# Redesigning a minibinder against a FeoA-like domain, edit by edit

One lysine gives this site its character: it sits on a target helix, positively charged, with greasy leucine and isoleucine side chains around it. Next to it runs an exposed target strand, which a binder strand can pair with. The target is the ferrous iron transporter FeoA-like domain-containing protein from Chloroflexota, and the binder is an 84-residue minibinder.

Target sequence: MVLIDAECGQSVRIISYTGGHGVISKLRQLSLMPGDSVQIVKKAPLRGPVLIESQGRSVALGRGIAARVQVEVI

Starting binder sequence: MNMKEILYTLKAGDKIAEFLVKIIDGNVRGFLYYEGKWIEFETVNRIKDKEYLSEKFKKEITDNVSSFMGQDYKLIKIELIKEQ

Predicted complex (target, then binder):
Amino acid sequence: MVLIDAECGQSVRIISYTGGHGVISKLRQLSLMPGDSVQIVKKAPLRGPVLIESQGRSVALGRGIAARVQVEVI
Amino acid sequence: MNMKEILYTLKAGDKIAEFLVKIIDGNVRGFLYYEGKWIEFETVNRIKDKEYLSEKFKKEITDNVSSFMGQDYKLIKIELIKEQ
């Protein structure tokens, strides 16, 4: 499934991501890599950003990027 | 290495929000202080930004903070707090 479809409180593992060089560069800059575990902390209303937590870091992802991250529930 | 840190202060009623923008060699990264933590906002991250005081960028920060917080924040102060 994609990260945008995960629910608050779920923990997921990043499998892969899709998209062009810009999407890959943004995710690498955020240190969000395949194999990483993330927790869904909050989904802002009205299709706002998704707050995730990974390795002690907190990141708000736009729904566009979150739709390009393939994950599995763990 | 060229580096700047810029603090944007926003207000909604009695609530204050702080949004920190770090610019390192033209790479822009933005962070909101939320519930005791700095949260990196992917939506404002970009490469090669020369207009960190532009009205367009100010509006992006305000819109992102308001969307995340669920209420209307207004920008009230901008401070350059570090430069190299």

The lysine is K26, its greasy neighbors are L30, L61 and I65, and the strand spans R57 to L61. In the starting design, binder strand 4 (K37 to F41) lies along that strand, the loop after it (from E42) reaches K26, and F68 on a helix covers K42, L51 and A60 of the target. Structures and outcomes here all come from a prediction model, not from measurement, and real binding may differ.

Each variant below is built on the running best, which at first is the starting design.

## N27→L, F41→N and F68→M

The N27→L, F41→N, F68→M variant is thought to leave this binder far less able to bind the target. In the running best, F41 (strand 4) packs against target A60, F68 covers K42, L51 and A60, and N27 (strand 3) has no steady contact. The variant's own placement is too uncertain to read. Losing two aromatic side chains probably hurts, but the edits can't be separated. The running best stays.

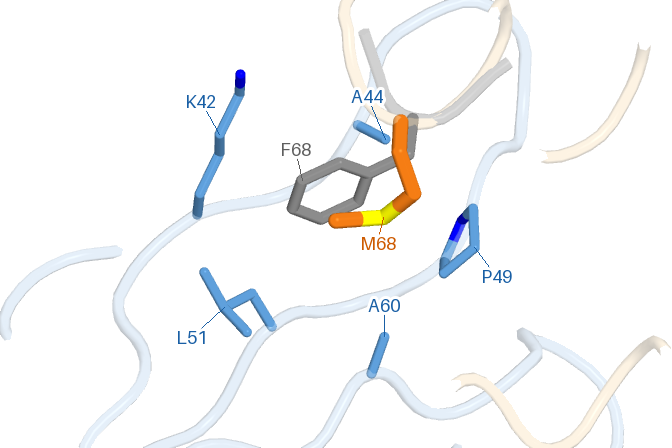
F68→M in close-up, old side chain gray and new one orange, with target residues K42, A44, P49, L51 and A60 in blue. These views use one predicted model apiece and draw its polar contacts as dashes; the discussion ignores those that don't recur across predictions.

## E40→W and E42→K

Consider E40→W with E42→K. Relative to the running best, the predicted affinity of this binder for the target is far lower. E40 (strand 4) packs against L30 while its backbone pairs with S58 and A60. E42 forms a salt bridge with K26, touches L30, L61 and I65, and its side chain hydrogen-bonds to the backbone of G62. The model gives no reliable new pose. A likely factor is charge: K42 would set a lysine against the target's own K26. The running best stays.

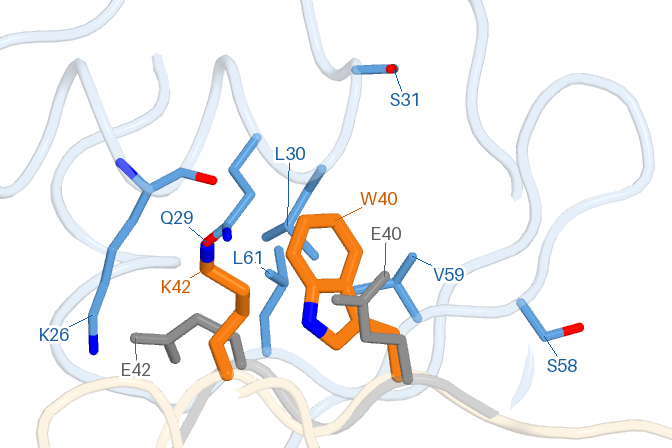
E40→W and E42→K laid onto the earlier design's pose, with target residues K26, Q29, L30, S31, S58, V59 and L61.

## R29→K and E42→D

With R29→K and E42→D, the overall complex seems, in the model, just as tightly bound. Binder R29 (strand 3) packs against target Q29; K29 instead hydrogen-bonds to that residue's backbone. D42 gives up the K26 salt bridge and the contacts with L30 and I65, but keeps L61, the backbone pairing with A60 and the side-chain bond to G62. Both edits preserve charge, which may be why little changes. Neither is carried forward.

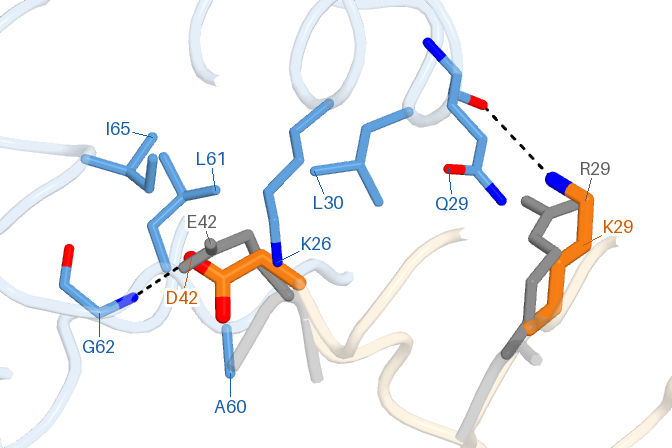
R29→K and E42→D in close-up, with target residues K26, Q29, L30, A60, L61, G62 and I65.

## Y34→K

The Y34→K variant's predicted binding to the target underperforms the running best. Y34 (strand 3) packs against target L51. K34 loses that contact and only comes loosely near K42. The inference is simple: an aromatic ring suits a greasy leucine, while a lysine brings positive charge toward another lysine. Y34 stays.

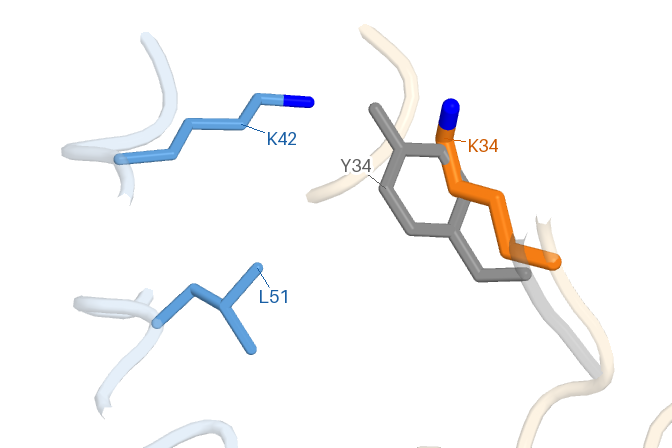
Y34→K in close-up, with target residues K42 and L51.

## I39→M and N45→S

Should I39→M and N45→S be adopted, the model expects the target to be held far more weakly. I39 sits mid-strand 4, against L51, S58, V59 and A60. N45, in the loop, makes only passing contact with target Q29 and L30. The variant has no dependable pose. Methionine is greasy too, but longer and more flexible, so it may fit this spot poorly; N45→S could also contribute. The running best stays.

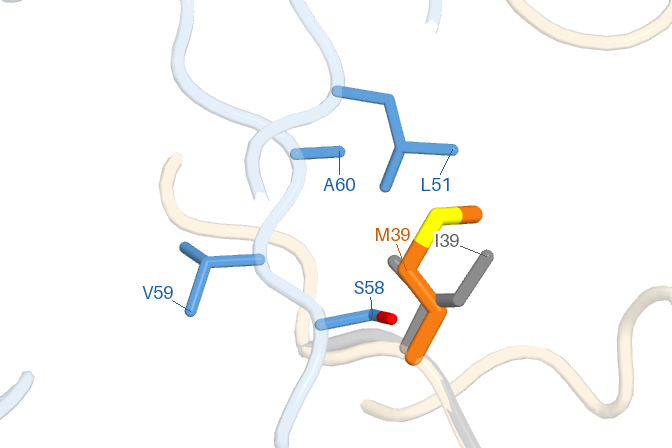
I39→M in close-up, with target residues L51, S58, V59 and A60.

## E40→L, E42→M and G70→V

Against the target, the E40→L, E42→M, G70→V form is predicted to perform far worse than the running best. The first two edits remove the acids near L30 and K26; the third adds bulk at a loop glycine that just grazes target P45. The new contacts can't be trusted. Losing the negative charge that answers K26 is a plausible cause, though three edits share the blame. None is kept.

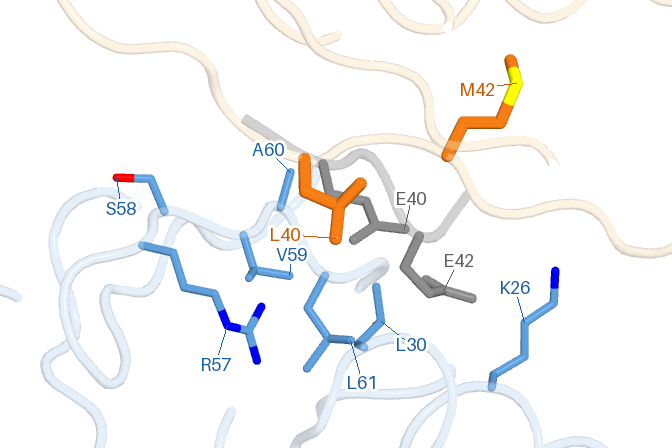
E40→L and E42→M in close-up, with target residues K26, L30, R57, S58, V59, A60 and L61.

## I39→L

The I39→L variant is thought to leave this binder far less able to bind the target. This edit stands alone, so the predicted loss belongs to position 39. Leucine is as greasy as isoleucine and the same size, but it branches farther from the backbone. The model finds no firm pose to compare, so shape is only an inference: the spot against L51, S58, V59 and A60 seems to care about where the bulk sits. I39 stays.

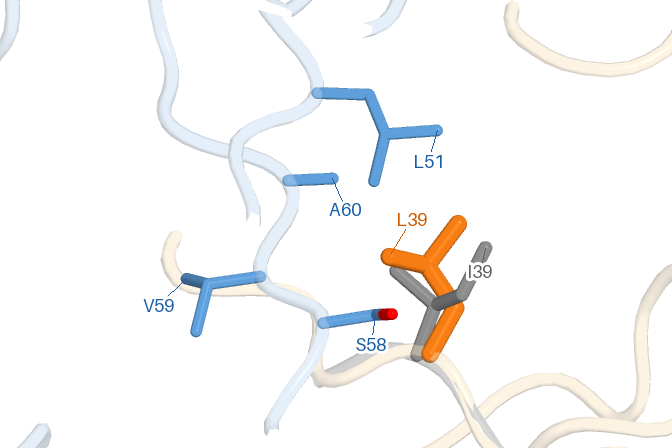
I39→L in close-up, with target residues L51, S58, V59 and A60.

## R29→Q

Consider R29→Q. Relative to the running best, the predicted affinity of this binder for the target is lowered. Binder R29 packs against target Q29, and the glutamine that replaces it reaches nothing steadily. It is shorter and uncharged, which probably costs it that contact. R29 stays.

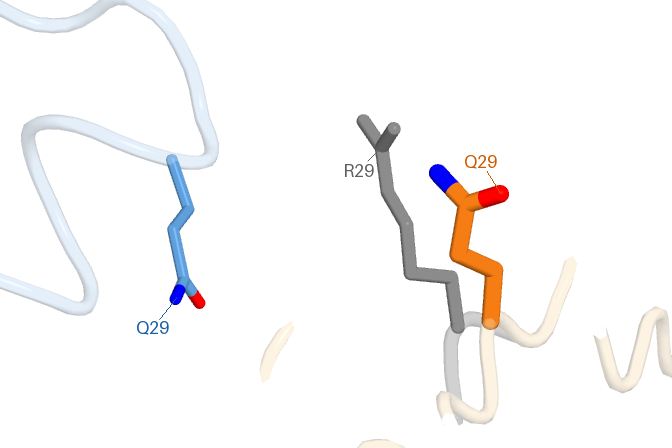
R29→Q in close-up, with target residue Q29.

## V28→A, I39→V and I81→L

With V28→A, I39→V and I81→L, the overall complex seems more tightly bound, according to the model. V39 touches the same target residues as I39 did: L51, S58, V59 and A60. Positions 28 (strand 3) and 81 (strand 5) have no steady target contact before or after. Valine keeps the branch next to the backbone, which may be why it is tolerated, but the contacts don't explain the gain or say which edit brings it. All three are carried forward.

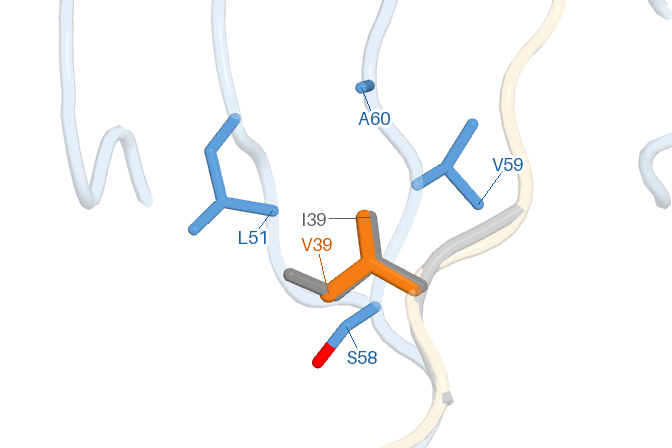
I39→V in close-up, with target residues L51, S58, V59 and A60.

## E40→D and E42→L

The E40→D, E42→L variant's predicted binding to the target falls far below the running best. There, E42 still packs against K26, L30, L61 and I65 and bonds to G62, though without the earlier salt bridge. E40 still touches L30. The variant's pose is unclear. L42 is greasy enough for the leucines but can't offer K26 a charge or G62 a side-chain hydrogen bond, a likely part of the loss. The running best stays.

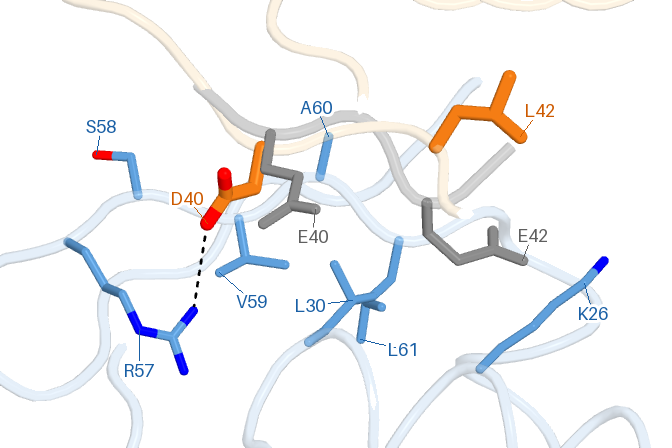
E40→D and E42→L in close-up, with target residues K26, L30, R57, S58, V59, A60 and L61.

## E40→M, E42→L and R46→Y

Should E40→M, E42→L and R46→Y be adopted, the target is expected to be held far more weakly. R46, in the loop, only brushes K26, while E40 and E42 have the contacts just described. Again no pose can be relied on. Two acids give way to greasy side chains beside a basic patch, which probably matters, but the edits aren't separable. The running best stays.

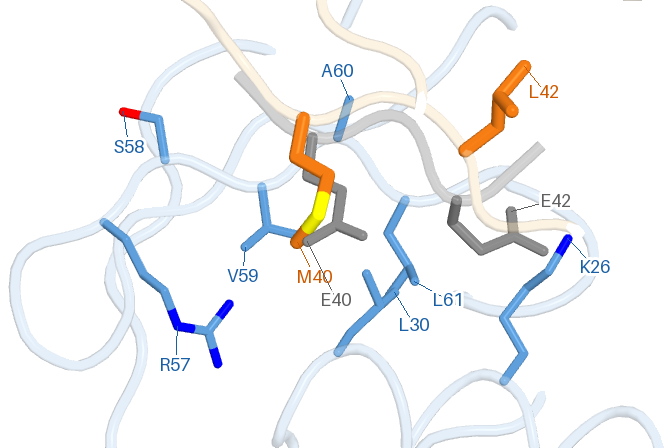
E40→M and E42→L in close-up, with target residues K26, L30, R57, S58, V59, A60 and L61.

## V39→K, E40→G and E42→K

Against the target, the V39→K, E40→G, E42→K form is predicted to perform far worse than the running best. V39 lies on L51, V59 and A60, where a charged lysine is a poor match, and K42 would again face K26. Either could plausibly spoil the fit; the model offers no reliable pose to decide between them. The running best stays.

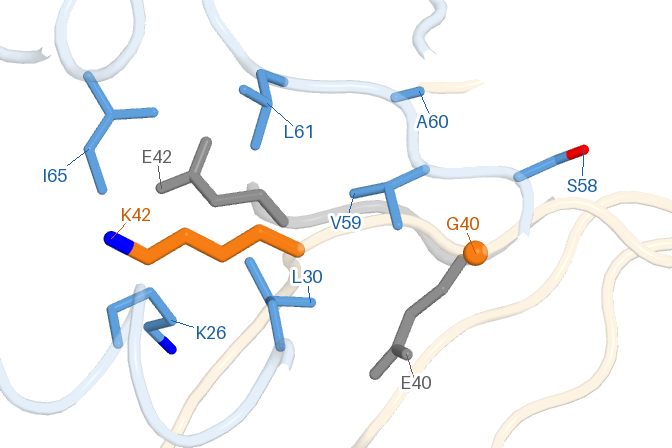
E40→G and E42→K laid onto the earlier design's pose, with target residues K26, L30, S58, V59, A60, L61 and I65.

## A28→N and F68→M

The A28→N, F68→M variant is thought to leave this binder less able to bind the target. F68 packs against K42, P49, L51 and A60. M68 keeps P49 and L51, loses A60, and meets K42 only through a backbone hydrogen bond. Y34 also swaps its packing on K42 for a hydrogen bond. Position 28 touches nothing steadily either way, so the loss of the aromatic ring at 68 is the likelier cause, though not an isolated one. The running best stays.

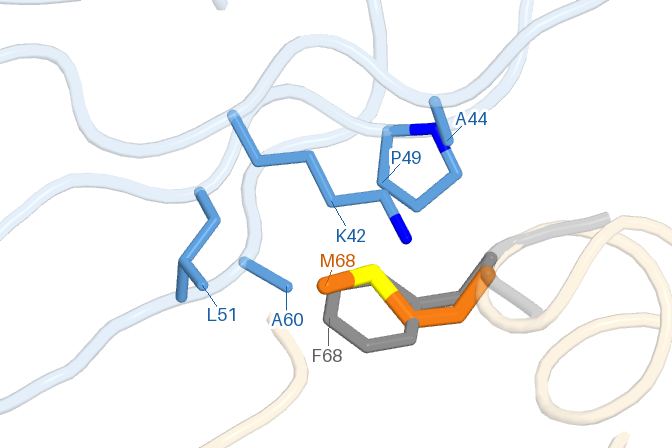
F68→M in close-up, with target residues K42, A44, P49, L51 and A60.

## R29→H, E40→Q and E42→Y

Consider R29→H, E40→Q and E42→Y. Relative to the running best, the predicted affinity of this binder for the target is far lower. Q40 keeps E40's contact with L30 and its backbone pairing with S58 and A60, and position 29 has no steady contact before or after. Y42, however, loses every steady contact E42 had. A bulky, neutral ring seems a poor stand-in for a compact acid here, though the other edits may add to the cost. The running best stays.

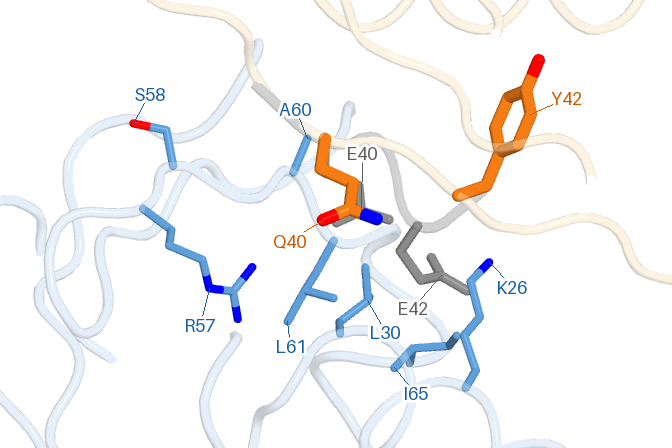
E40→Q and E42→Y in close-up, with target residues K26, L30, R57, S58, A60, L61 and I65.

## E42→D and T43→N

With E42→D and T43→N, the overall complex seems more tightly bound in the model. D42 lets go of K26 and L30 but keeps L61, I65, the backbone pairing with A60 and the side-chain bond to G62. T43 only grazes G62, and N43 has no steady contact. Nearby, E40 gains a salt bridge with target R57, which may help, even though binder R29 now sits close to that same positive charge. Both edits are carried forward.

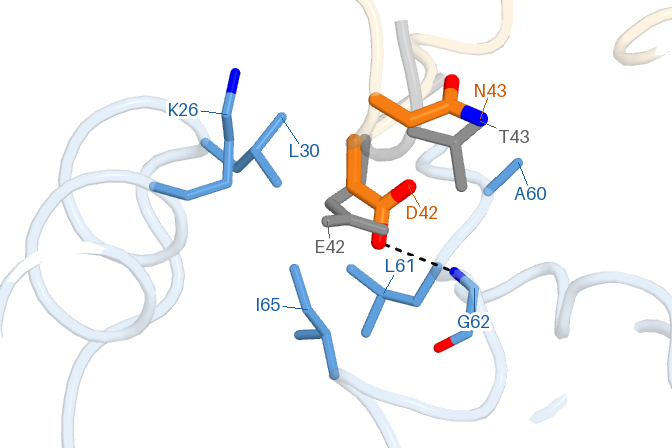
E42→D and T43→N in close-up, with target residues K26, L30, A60, L61, G62 and I65.

## V44→F

The V44→F variant's predicted binding to the target outperforms the running best. Position 44, in the loop, hydrogen-bonds to K26 through its backbone, and that bond survives the edit. F68 also gains a backbone hydrogen bond to K42. The gain belongs to this single edit, but the new ring itself has no listed target contact, so the cause remains open. F44 is carried forward.

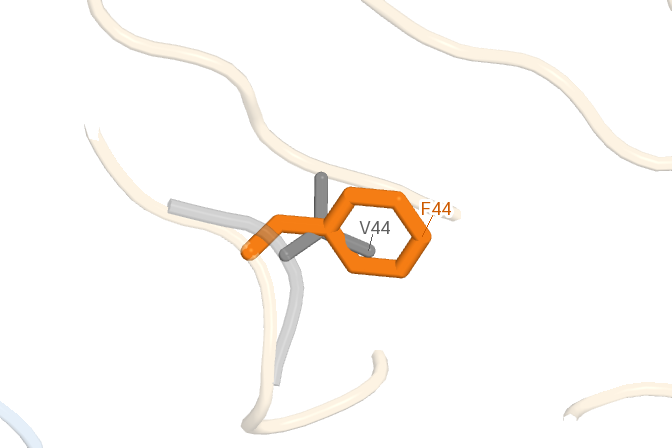
V44→F in close-up, with no target residue close enough to be drawn.

## E40→Y and F44→D

Should E40→Y and F44→D be adopted, the model expects the target to be held far more weakly. E40 packs against L30 and forms the salt bridge with R57; F44 holds K26 through its backbone. No trustworthy pose emerges. Tyrosine can't supply the negative charge that R57 meets in E40, a likely cost, but F44→D may matter as much. The running best stays.

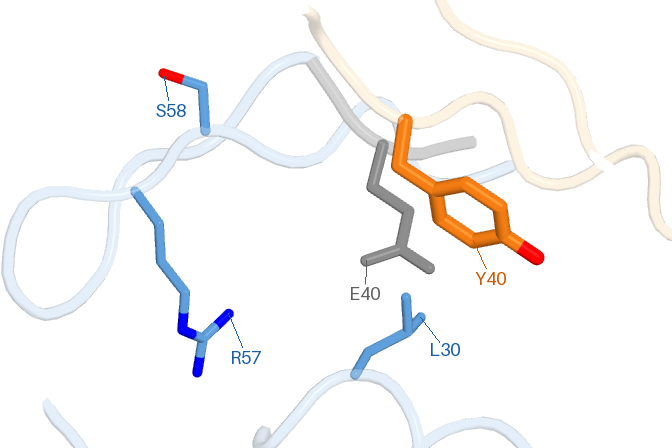
E40→Y in close-up, with target residues L30, R57 and S58.

## The overall best

The best design is the one carrying V28→A, I39→V, E42→D, T43→N, V44→F and I81→L, and it is predicted to bind far better than the start.

Final binder sequence: MNMKEILYTLKAGDKIAEFLVKIIDGNARGFLYYEGKWVEFDNFNRIKDKEYLSEKFKKEITDNVSSFMGQDYKLIKIELLKEQ

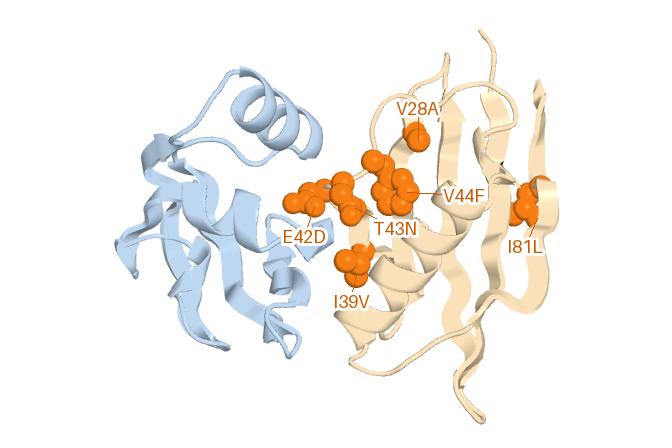
The whole final complex, target pale blue and binder pale orange, with the side chains that differ from the start as orange spheres.

## What this target wants from a binder

The predictions favor a binder strand paired with S58 and A60, with a compact, greasy residue at position 39 that branches next to the backbone. Valine and isoleucine both serve there; leucine alone is costly, and methionine and lysine fail in company.

At position 42 they favor an acid. Aspartate and glutamate both hold G62, while every lysine, leucine, methionine or tyrosine tried there fares far worse, always alongside other edits. Glutamate at 40 looks worth keeping for L30 and R57, though no variant tests it alone.

Aromatic residues suit positions 34 and 68, over K42 and L51; the evidence is cleaner for 34. At 29, a long, positive side chain is safer than glutamine. Phenylalanine at 44 helps for reasons the contacts don't show. K37, in a salt bridge with target E53, is untested and sensible to leave alone.

Above all, avoid placing lysines against K26 or K42, or stripping the acids that face the target's basic residues.